# Nanobody replacements against an MbtH family protein

The target was an MbtH family protein from Streptomyces triticirhizae, and the binder a 120-residue nanobody. Every structure and outcome here was computed, and none was measured.

Target sequence: MDSITAYARYDADWHIFVHEGDRSLGYCAGHPEEEFDPEDGTAALREGGWEVTGPWVEVPADAPDAEEGQWAAPVVRIAPETETVL

Starting nanobody: QVQLQESGGGLVQPGGSLRLSCTASESIDIFDAVGWYRQISGKERELVARIIIGNGYTDYSDSVKGRFTITRDNTKNTVYLQMNSLKRGDTAVYYCNAILDEYGKYRSIWGQGTQVTVSS

Structure prediction before any mutation:
Amino acid sequence: MDSITAYARYDADWHIFVHEGDRSLGYCAGHPEEEFDPEDGTAALREGGWEVTGPWVEVPADAPDAEEGQWAAPVVRIAPETETVL
Amino acid sequence: QVQLQESGGGLVQPGGSLRLSCTASESIDIFDAVGWYRQISGKERELVARIIIGNGYTDYSDSVKGRFTITRDNTKNTVYLQMNSLKRGDTAVYYCNAILDEYGKYRSIWGQGTQVTVSS
């Protein structure tokens, strides 16, 4: 049972990939500024159905998961939305 | 190897319309996102419109909201950018981009770019 992690990578804007181990669970897009903004990353994930459950941390260049992204945060899937009305 | 082929650029008068096409060498369904970016002369490449393939959500820059529409046609492996009410400030090279995440291995594919010129 692997935790679920969001990884953010910059290429013209931020791209956020949601992984459970090797499994790709989702994708969200972030802001265009090259300096990472954790609040924007968290908002993008929420819009995509993911809740950030811990701090965003910079991934060191020599870390095992450096190829997955430049920033990482733990996430969970948001329970079905109760605000959806007919 | 996945390739993107752009078309539809050209010269148009202010207020006019153009439709850009981005045709992939594989099914659109393999991507996480397909989008259009533009580079206005003297500026950095910027997002114009994006479609997130898994849920169909679209994302537009504020400068094009209400004027541009991104759509896809999976039967043609093509993503379109319908550009209406064009302004001189829309003059740029427009690039198609596709994002693919293969088991943590990020791939970003760019088209060659197509020039859009809005001038009277």

Residues are numbered sequentially along each chain, not by an antibody scheme. The starting design sat across the target's strands and a neighboring loop. Binder Asp32 and Ala33 in CDR1 and Ile52 in CDR2 lay against target Tyr27, while Arg50 in CDR2 formed a salt bridge with target Asp13. CDR3 covered target Arg9, His15, Phe17 and His19, and framework Tyr37 and Trp110 met the target loop around Ala12. Replacements always refer to the binder.

Mutant 1. The replacement p.Ile99Ser shortened a CDR3 residue that rested on target His15 and Phe17. The variant was predicted to bind about as strongly as the running best, so the starting design stayed. Serine kept touching Phe17 and hydrogen-bonded to His15, perhaps making up for the lost hydrophobic bulk.

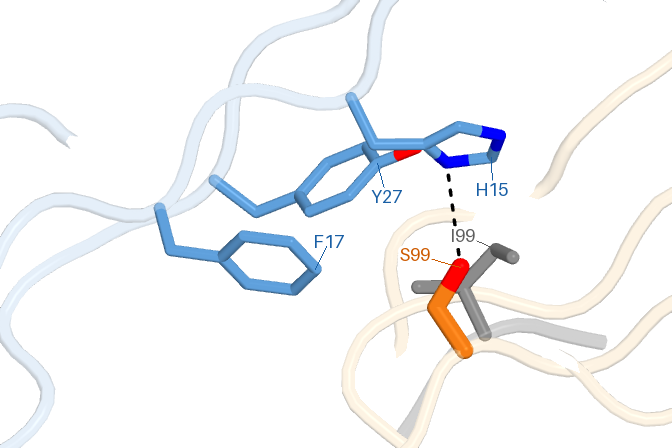
The p.Ile99Ser site with target His15, Phe17 and Tyr27; in close-ups the old side chain is gray, the new one orange and target residues blue. Throughout, dashed lines are the polar contacts of just the one model drawn; a bond that most other predictions lack is treated as absent in the text.

Mutant 2. In CDR1, p.Ala33Trp put a large ring system where a methyl group had met target Tyr27. The computed verdict was a heavy loss. No reliable pose emerged, which suggests that there was too little room beside Tyr27.

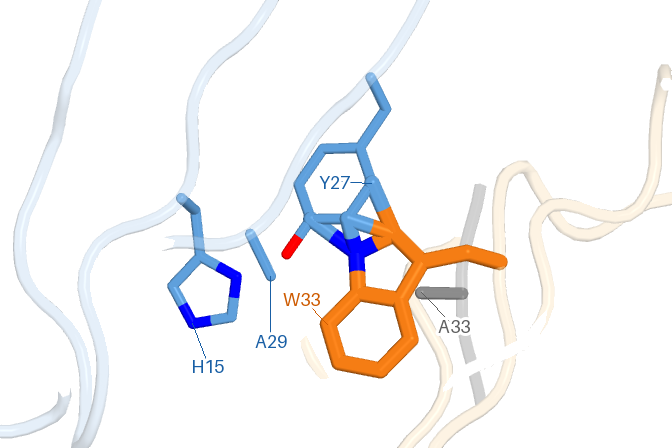
The p.Ala33Trp site with target His15, Tyr27 and Ala29.

Mutant 3. Consider p.Arg50Tyr/p.Tyr57Phe/p.Ser108Thr. Arg50 had paired with target Asp13 and touched Ala29, Tyr57 in CDR2 had grazed target Glu47, and Ser108 in CDR3 had hydrogen-bonded to target Asp11. The combination sharply worsened predicted binding and could not be placed confidently. Losing the salt bridge is a plausible cause, though the replacements were not separated.

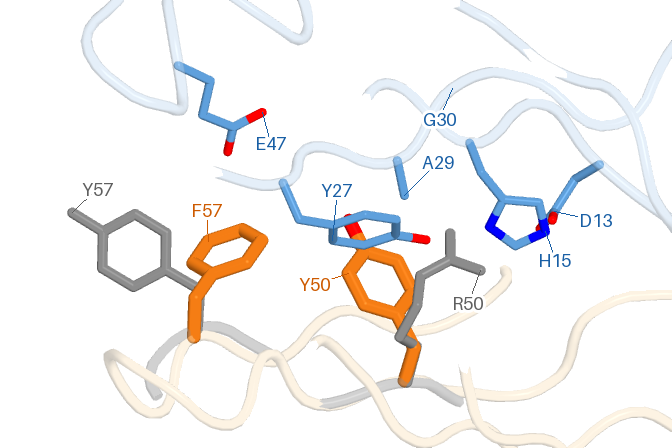
The p.Arg50Tyr/p.Tyr57Phe sites, laid onto the earlier design's pose, with target Asp13, His15, Tyr27, Ala29, Gly30 and Glu47.

Mutant 4. The pair p.Asp32Glu/p.Tyr106Phe lengthened an acid beside target Tyr27 and removed the hydroxyl from a CDR3 ring that touched target Arg9 and Phe17 and hydrogen-bonded to Asp11. Modelled recognition of the target was better, and this became the running best. Glu32 stayed against Tyr27, while Phe106 gave up the hydrogen bond and nestled among Arg9, Asp11, His15 and Phe17. A plain ring may fit that patch more snugly, but either replacement could have contributed.

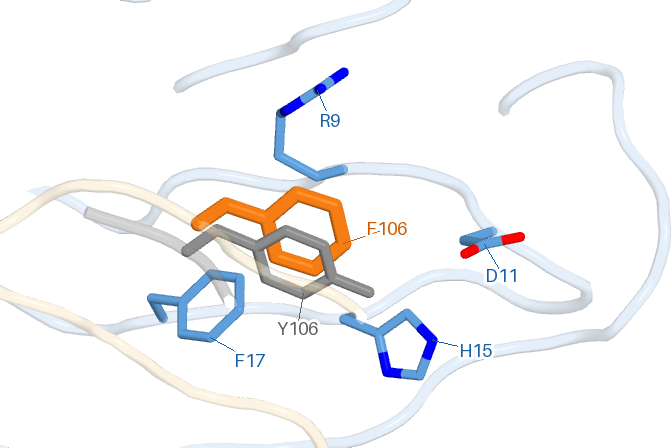
The p.Tyr106Phe site with target Arg9, Asp11, His15 and Phe17.

Mutant 5. In p.Arg50Asn/p.Ile52Val/p.Gly104Lys, the old residues had respectively bridged to target Asp13, leaned on Tyr27 and, from CDR3, brushed His19. The short version of the prediction: likely worse binding. Val52 still met Tyr27, and Lys104 formed salt bridges with target Asp22 and Glu68, but Asn50 only skimmed Ala29. The new charge pairs apparently could not compensate for the one lost at Asp13.

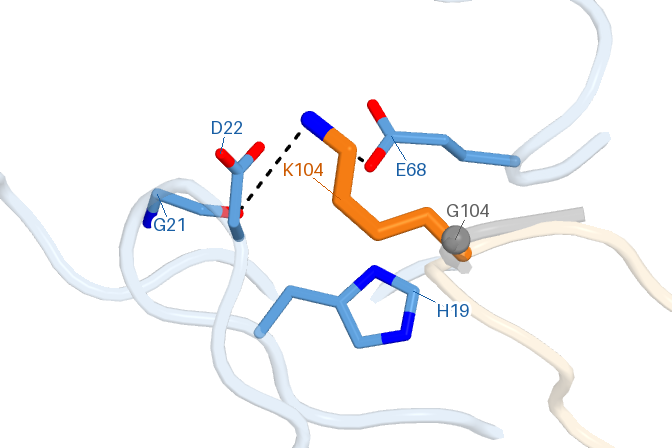
The p.Gly104Lys site with target His19, Gly21, Asp22 and Glu68.

Mutant 6. The pair p.Gly54Leu/p.Asp101Tyr changed a CDR2 glycine with no lasting target contact and a CDR3 aspartate that touched target Phe17 and hydrogen-bonded to His19. The variant was predicted to bind far less strongly than the running best. Leu54 found no partner, and Tyr101 lay against His19 without the hydrogen bond. The pose shifted, parting Glu32 from target Tyr27 and Phe106 from target His15, so the ring may have been hard to accommodate in this design.

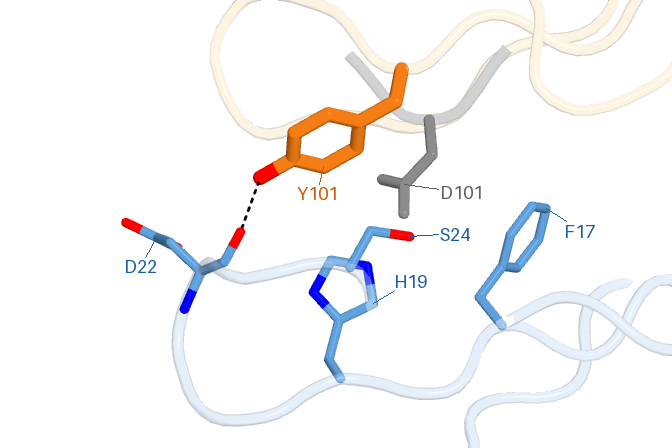
The p.Asp101Tyr site with target Phe17, His19, Asp22 and Ser24.

Mutant 7. Next came p.Glu32Pro/p.Asp101Asn/p.Phe106Glu, at residues touching target Tyr27, the Phe17 and His19 pair, and the patch around His15, respectively. The computed verdict was a loss. Pro32 kept Tyr27, but Asn101 made only glancing contact with His19 and Ser24. Glu106 hydrogen-bonded to those two and left Asp11 and His15 behind. Uncovering that patch may have cost more than the new bonds returned.

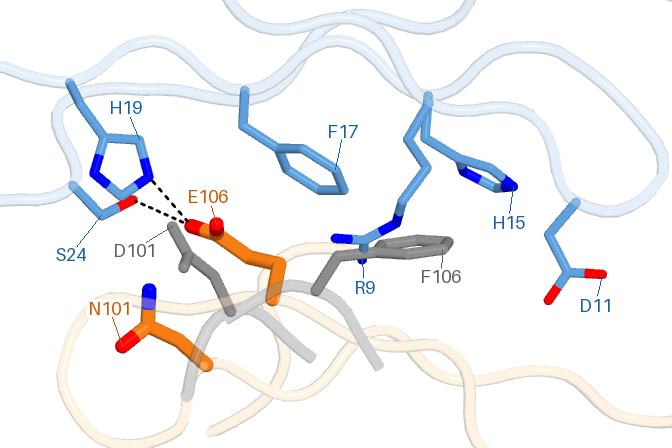
The p.Asp101Asn/p.Phe106Glu sites with target Arg9, Asp11, His15, Phe17, His19 and Ser24.

Mutant 8. Consider p.Leu100Arg/p.Asp101Tyr, in CDR3, where Leu100 had no regular partner and Asp101 met target Phe17 and His19. It worsened predicted binding. Arg100 stayed clear of the target, while Tyr101 touched both rings and kept a hydrogen bond to His19. These contacts do not explain the decline.

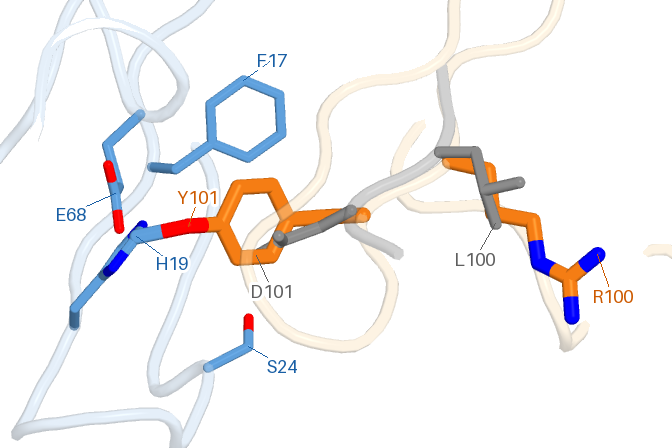
The p.Leu100Arg/p.Asp101Tyr sites with target Phe17, His19, Ser24 and Glu68.

Mutant 9. The pair p.Glu32Asp/p.Arg50His restored the original acid beside target Tyr27 and replaced the arginine paired with target Asp13. Modelled recognition was much poorer, with no dependable pose. Asp32 had been tolerated at the start, so suspicion falls on histidine, which is shorter than arginine and usually uncharged.

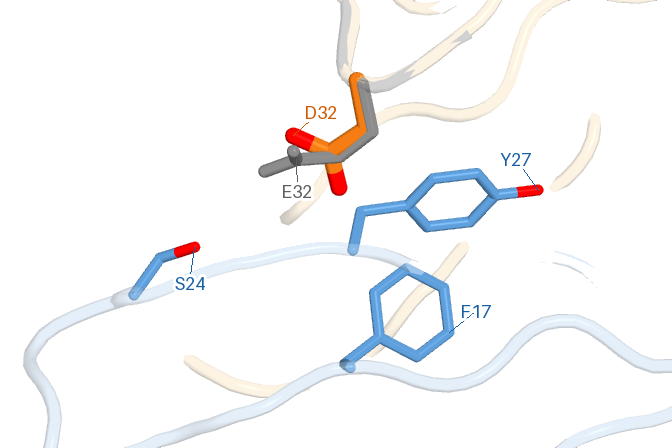
The p.Glu32Asp site, laid onto the earlier design's pose, with target Phe17, Ser24 and Tyr27.

Mutant 10. Here p.Asp101Tyr came alone, replacing the aspartate against target Phe17 and His19. The short version of the prediction: likely much worse binding. Yet Tyr101 touched Phe17, His19 and Ser24 and kept the His19 hydrogen bond, and binder Lys105 gained a salt bridge with target Glu67. Tyrosine carried a cost in this background that the contacts do not account for.

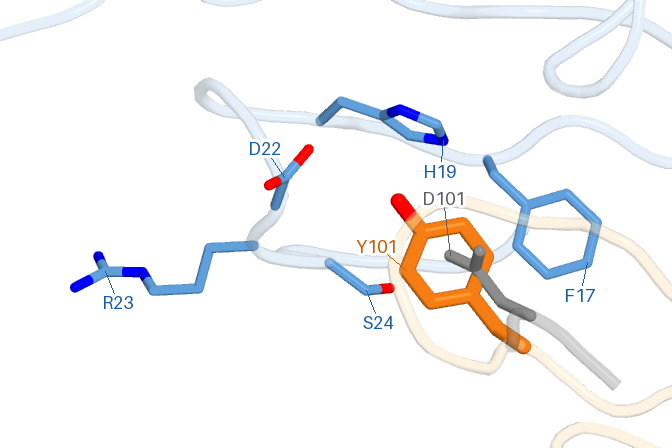
The p.Asp101Tyr site with target Phe17, His19, Asp22, Arg23 and Ser24.

Mutant 11. The replacement p.Lys105Arg kept the positive charge on a CDR3 residue with no consistent target contact. The variant was expected to bind about as strongly as the running best and was not kept. Arginine only grazed target Glu67, probably too lightly to matter.

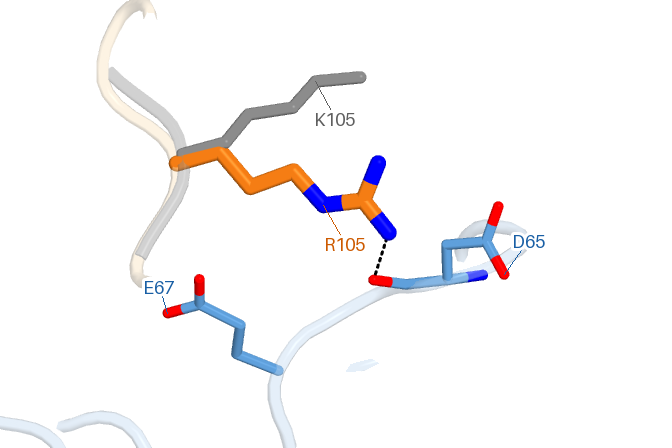
The p.Lys105Arg site with target Asp65 and Glu67.

Mutant 12. On its own, p.Gly54Leu added a side chain where CDR2 had not engaged the target. The computed verdict was neutral, and the running best stood. Leucine made no lasting contact either, which points to p.Asp101Tyr as the source of the loss in mutant 6.

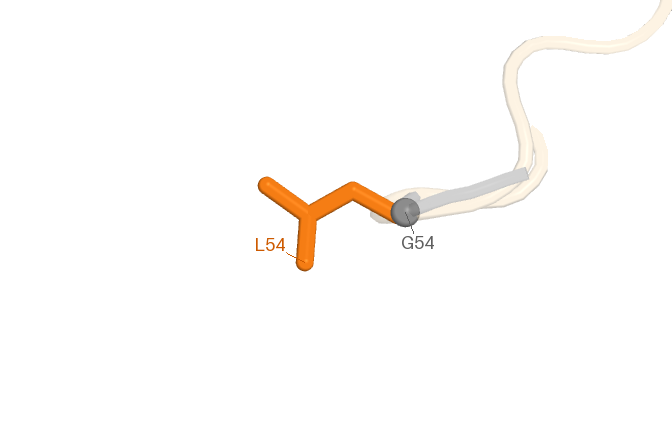
The p.Gly54Leu site, with no target residue close enough to be drawn.

Mutant 13. Consider p.Gly54Leu/p.Ile99Val/p.Leu100Arg, where only Ile99 had held the target, at His15 and Phe17. The combination improved predicted binding and became the running best. Val99 kept both contacts and added target Tyr27, which Arg50 now also touched. Leu54 brushed target Leu25 and Gly26, and Arg100 brushed Phe17. The smaller valine may have let the surfaces settle closer, although no variant isolated it.

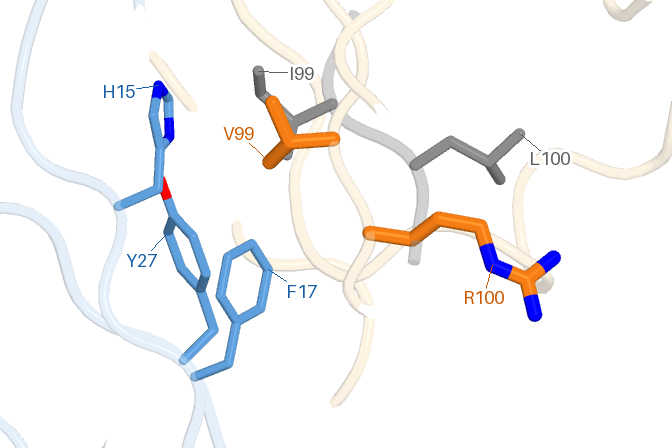
The p.Ile99Val/p.Leu100Arg sites with target His15, Phe17 and Tyr27.

Mutant 14. In p.Ile52Leu/p.Tyr103Glu/p.Ser108Lys, the old residues had respectively met target Tyr27, rested on Asp22 from CDR3 and hydrogen-bonded to Asp11. Modelled recognition was far poorer, and the complex could not be placed reliably. Glutamate may have repelled Asp22, or lysine may have been too long for the serine's place despite the acids nearby.

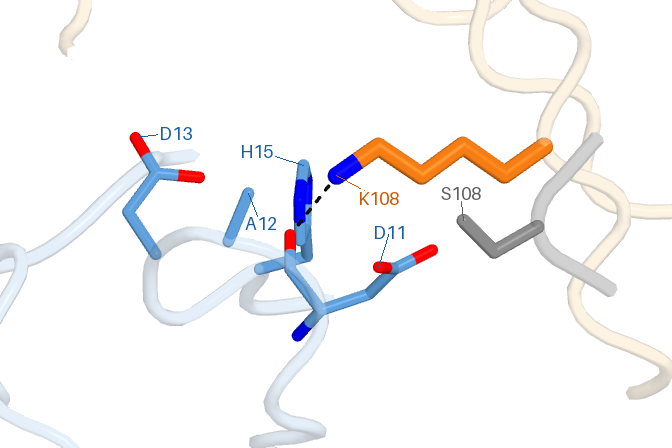
The p.Ser108Lys site with target Asp11, Ala12, Asp13 and His15.

Mutant 15. The replacement p.Gly104Asp changed a CDR3 glycine whose backbone now hydrogen-bonded to target Arg9. The short version of the prediction: likely no change, so glycine stayed. Aspartate sat near the like charge of target Asp62, perhaps with enough solvent around it to soften the repulsion.

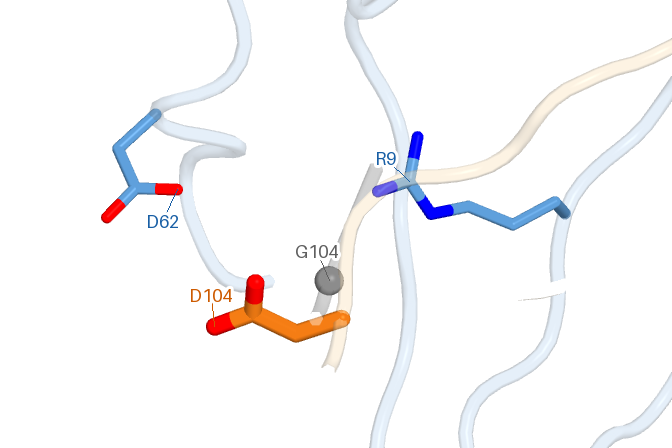
The p.Gly104Asp site with target Arg9 and Asp62.

Mutant 16. The pair p.Ala33Leu/p.Arg50Phe altered two neighbors of target Tyr27, with Arg50 by now hydrogen-bonding to it as well as bridging to Asp13. The variant was predicted to bind far less strongly than the running best and had no trustworthy pose. Crowding at position 33 and loss of the charge at 50 would both fit the earlier results.

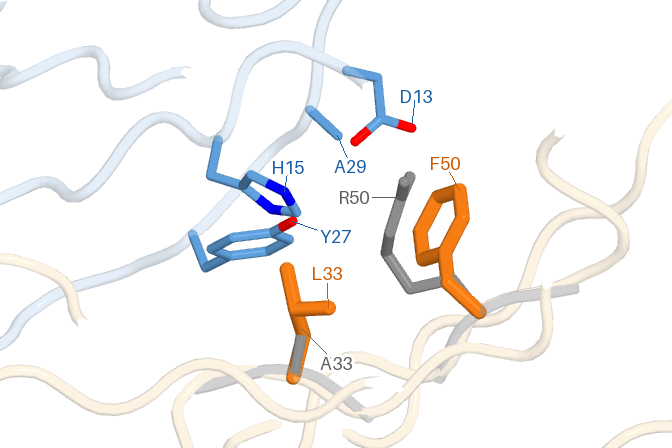
The p.Ala33Leu/p.Arg50Phe sites, laid onto the earlier design's pose, with target Asp13, His15, Tyr27 and Ala29.

Mutant 17. The replacement p.Asp101Tyr returned on the background from mutant 13, where Asp101 touched target Phe17 and formed a salt bridge with Arg9. The computed verdict was a gain, making this the running best. Tyr101 lay among target Tyr7, Phe17, His19 and Gln70 and hydrogen-bonded to Gln70. Leu54 settled onto target Leu25, while Glu32 left Tyr27. The aspartate's changed partners suggest that CDR3 had already repositioned, giving the ring access to a site it had missed before.

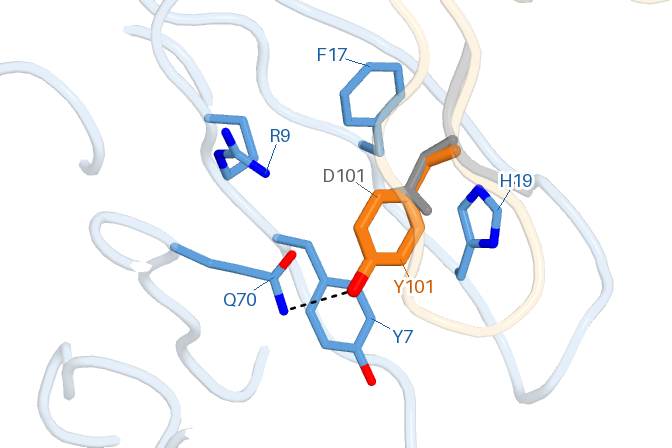
The p.Asp101Tyr site with target Tyr7, Arg9, Phe17, His19 and Gln70.

Mutant 18. Consider p.Arg100Ser/p.Tyr103Thr/p.Phe106Met, at residues that respectively skimmed target Phe17, rested on Asp22 and filled the patch around His15. It left predicted binding about the same and was not kept. Ser100 still skimmed Phe17, Thr103 lost Asp22, and Met106 retained Arg9, His15 and Phe17. Methionine seemed an adequate hydrophobic substitute, and the side chains at 100 and 103 looked dispensable.

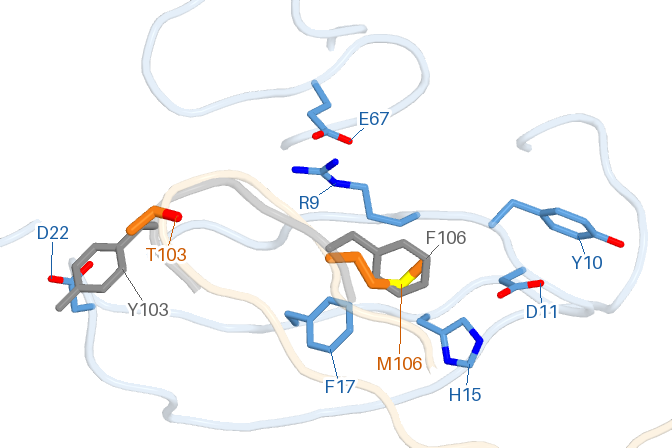
The p.Tyr103Thr/p.Phe106Met sites with target Arg9, Tyr10, Asp11, His15, Phe17, Asp22 and Glu67.

Mutant 19. In p.Arg50Gly/p.Tyr101His/p.Gly104Pro, the old residues had respectively held target Asp13 and Tyr27, filled the site beside Tyr7, and grazed Gln70. Modelled recognition was much poorer, with no reliable pose. The missing salt bridge is again a suspect, although the smaller ring or a proline-stiffened CDR3 could have contributed.

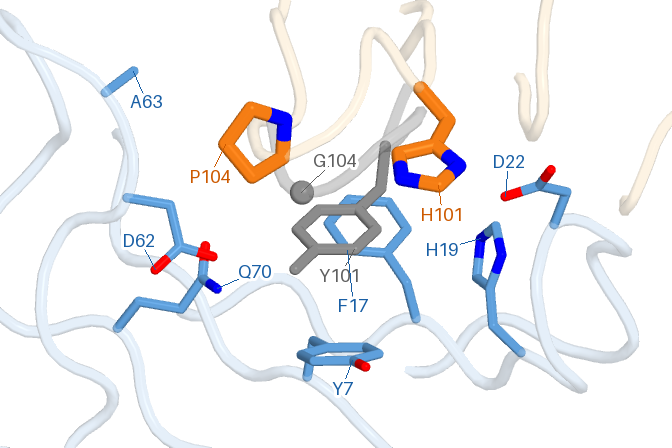
The p.Tyr101His/p.Gly104Pro sites with target Tyr7, Phe17, His19, Asp22, Asp62, Ala63 and Gln70.

The best design overall was mutant 17, carrying p.Asp32Glu/p.Gly54Leu/p.Ile99Val/p.Leu100Arg/p.Asp101Tyr/p.Tyr106Phe. It had a confidently modelled interface and was predicted to bind far better than the start.

Final nanobody: QVQLQESGGGLVQPGGSLRLSCTASESIDIFEAVGWYRQISGKERELVARIIILNGYTDYSDSVKGRFTITRDNTKNTVYLQMNSLKRGDTAVYYCNAVRYEYGKFRSIWGQGTQVTVSS

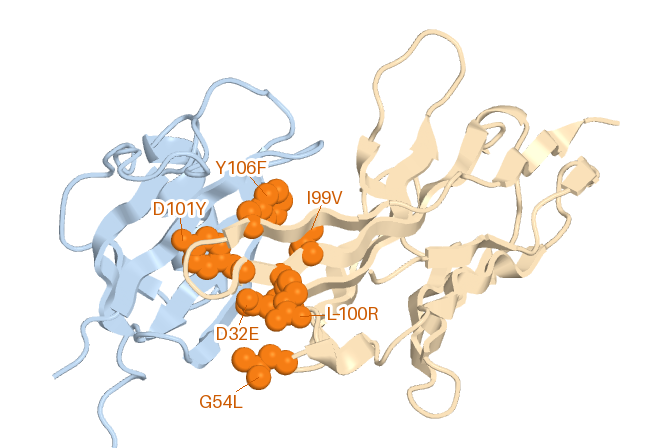
The whole final complex, with the target pale blue, the binder pale orange and side chains that differ from the start as orange spheres.

What this target wants, as far as the predictions go, is hydrophobic cover over its exposed rings and polar partners for its acidic loop. They favor Arg50 against target Asp13 and Tyr27: every variant without it fared worse, though each carried other replacements too. The same target loop was held by binder Tyr37, hydrogen-bonding to Asp13, and by Ser108 and Trp110, hydrogen-bonding to Asp11.

Over target His15, Phe17 and Tyr27, the predictions favor a small Ala33, aliphatic side chains such as Ile52 and Val99, and phenylalanine or methionine at 106. Binder Glu32 ended up against target Phe17, hydrogen-bonding to His19 and Ser24. Tyrosine at 101 was favored only once Leu54, Val99 and Arg100 were present and it could reach target Tyr7 and Gln70. The changes to avoid are removing Arg50, adding bulk at 33 and, less certainly, putting an acid at 106 or replacing Ser108.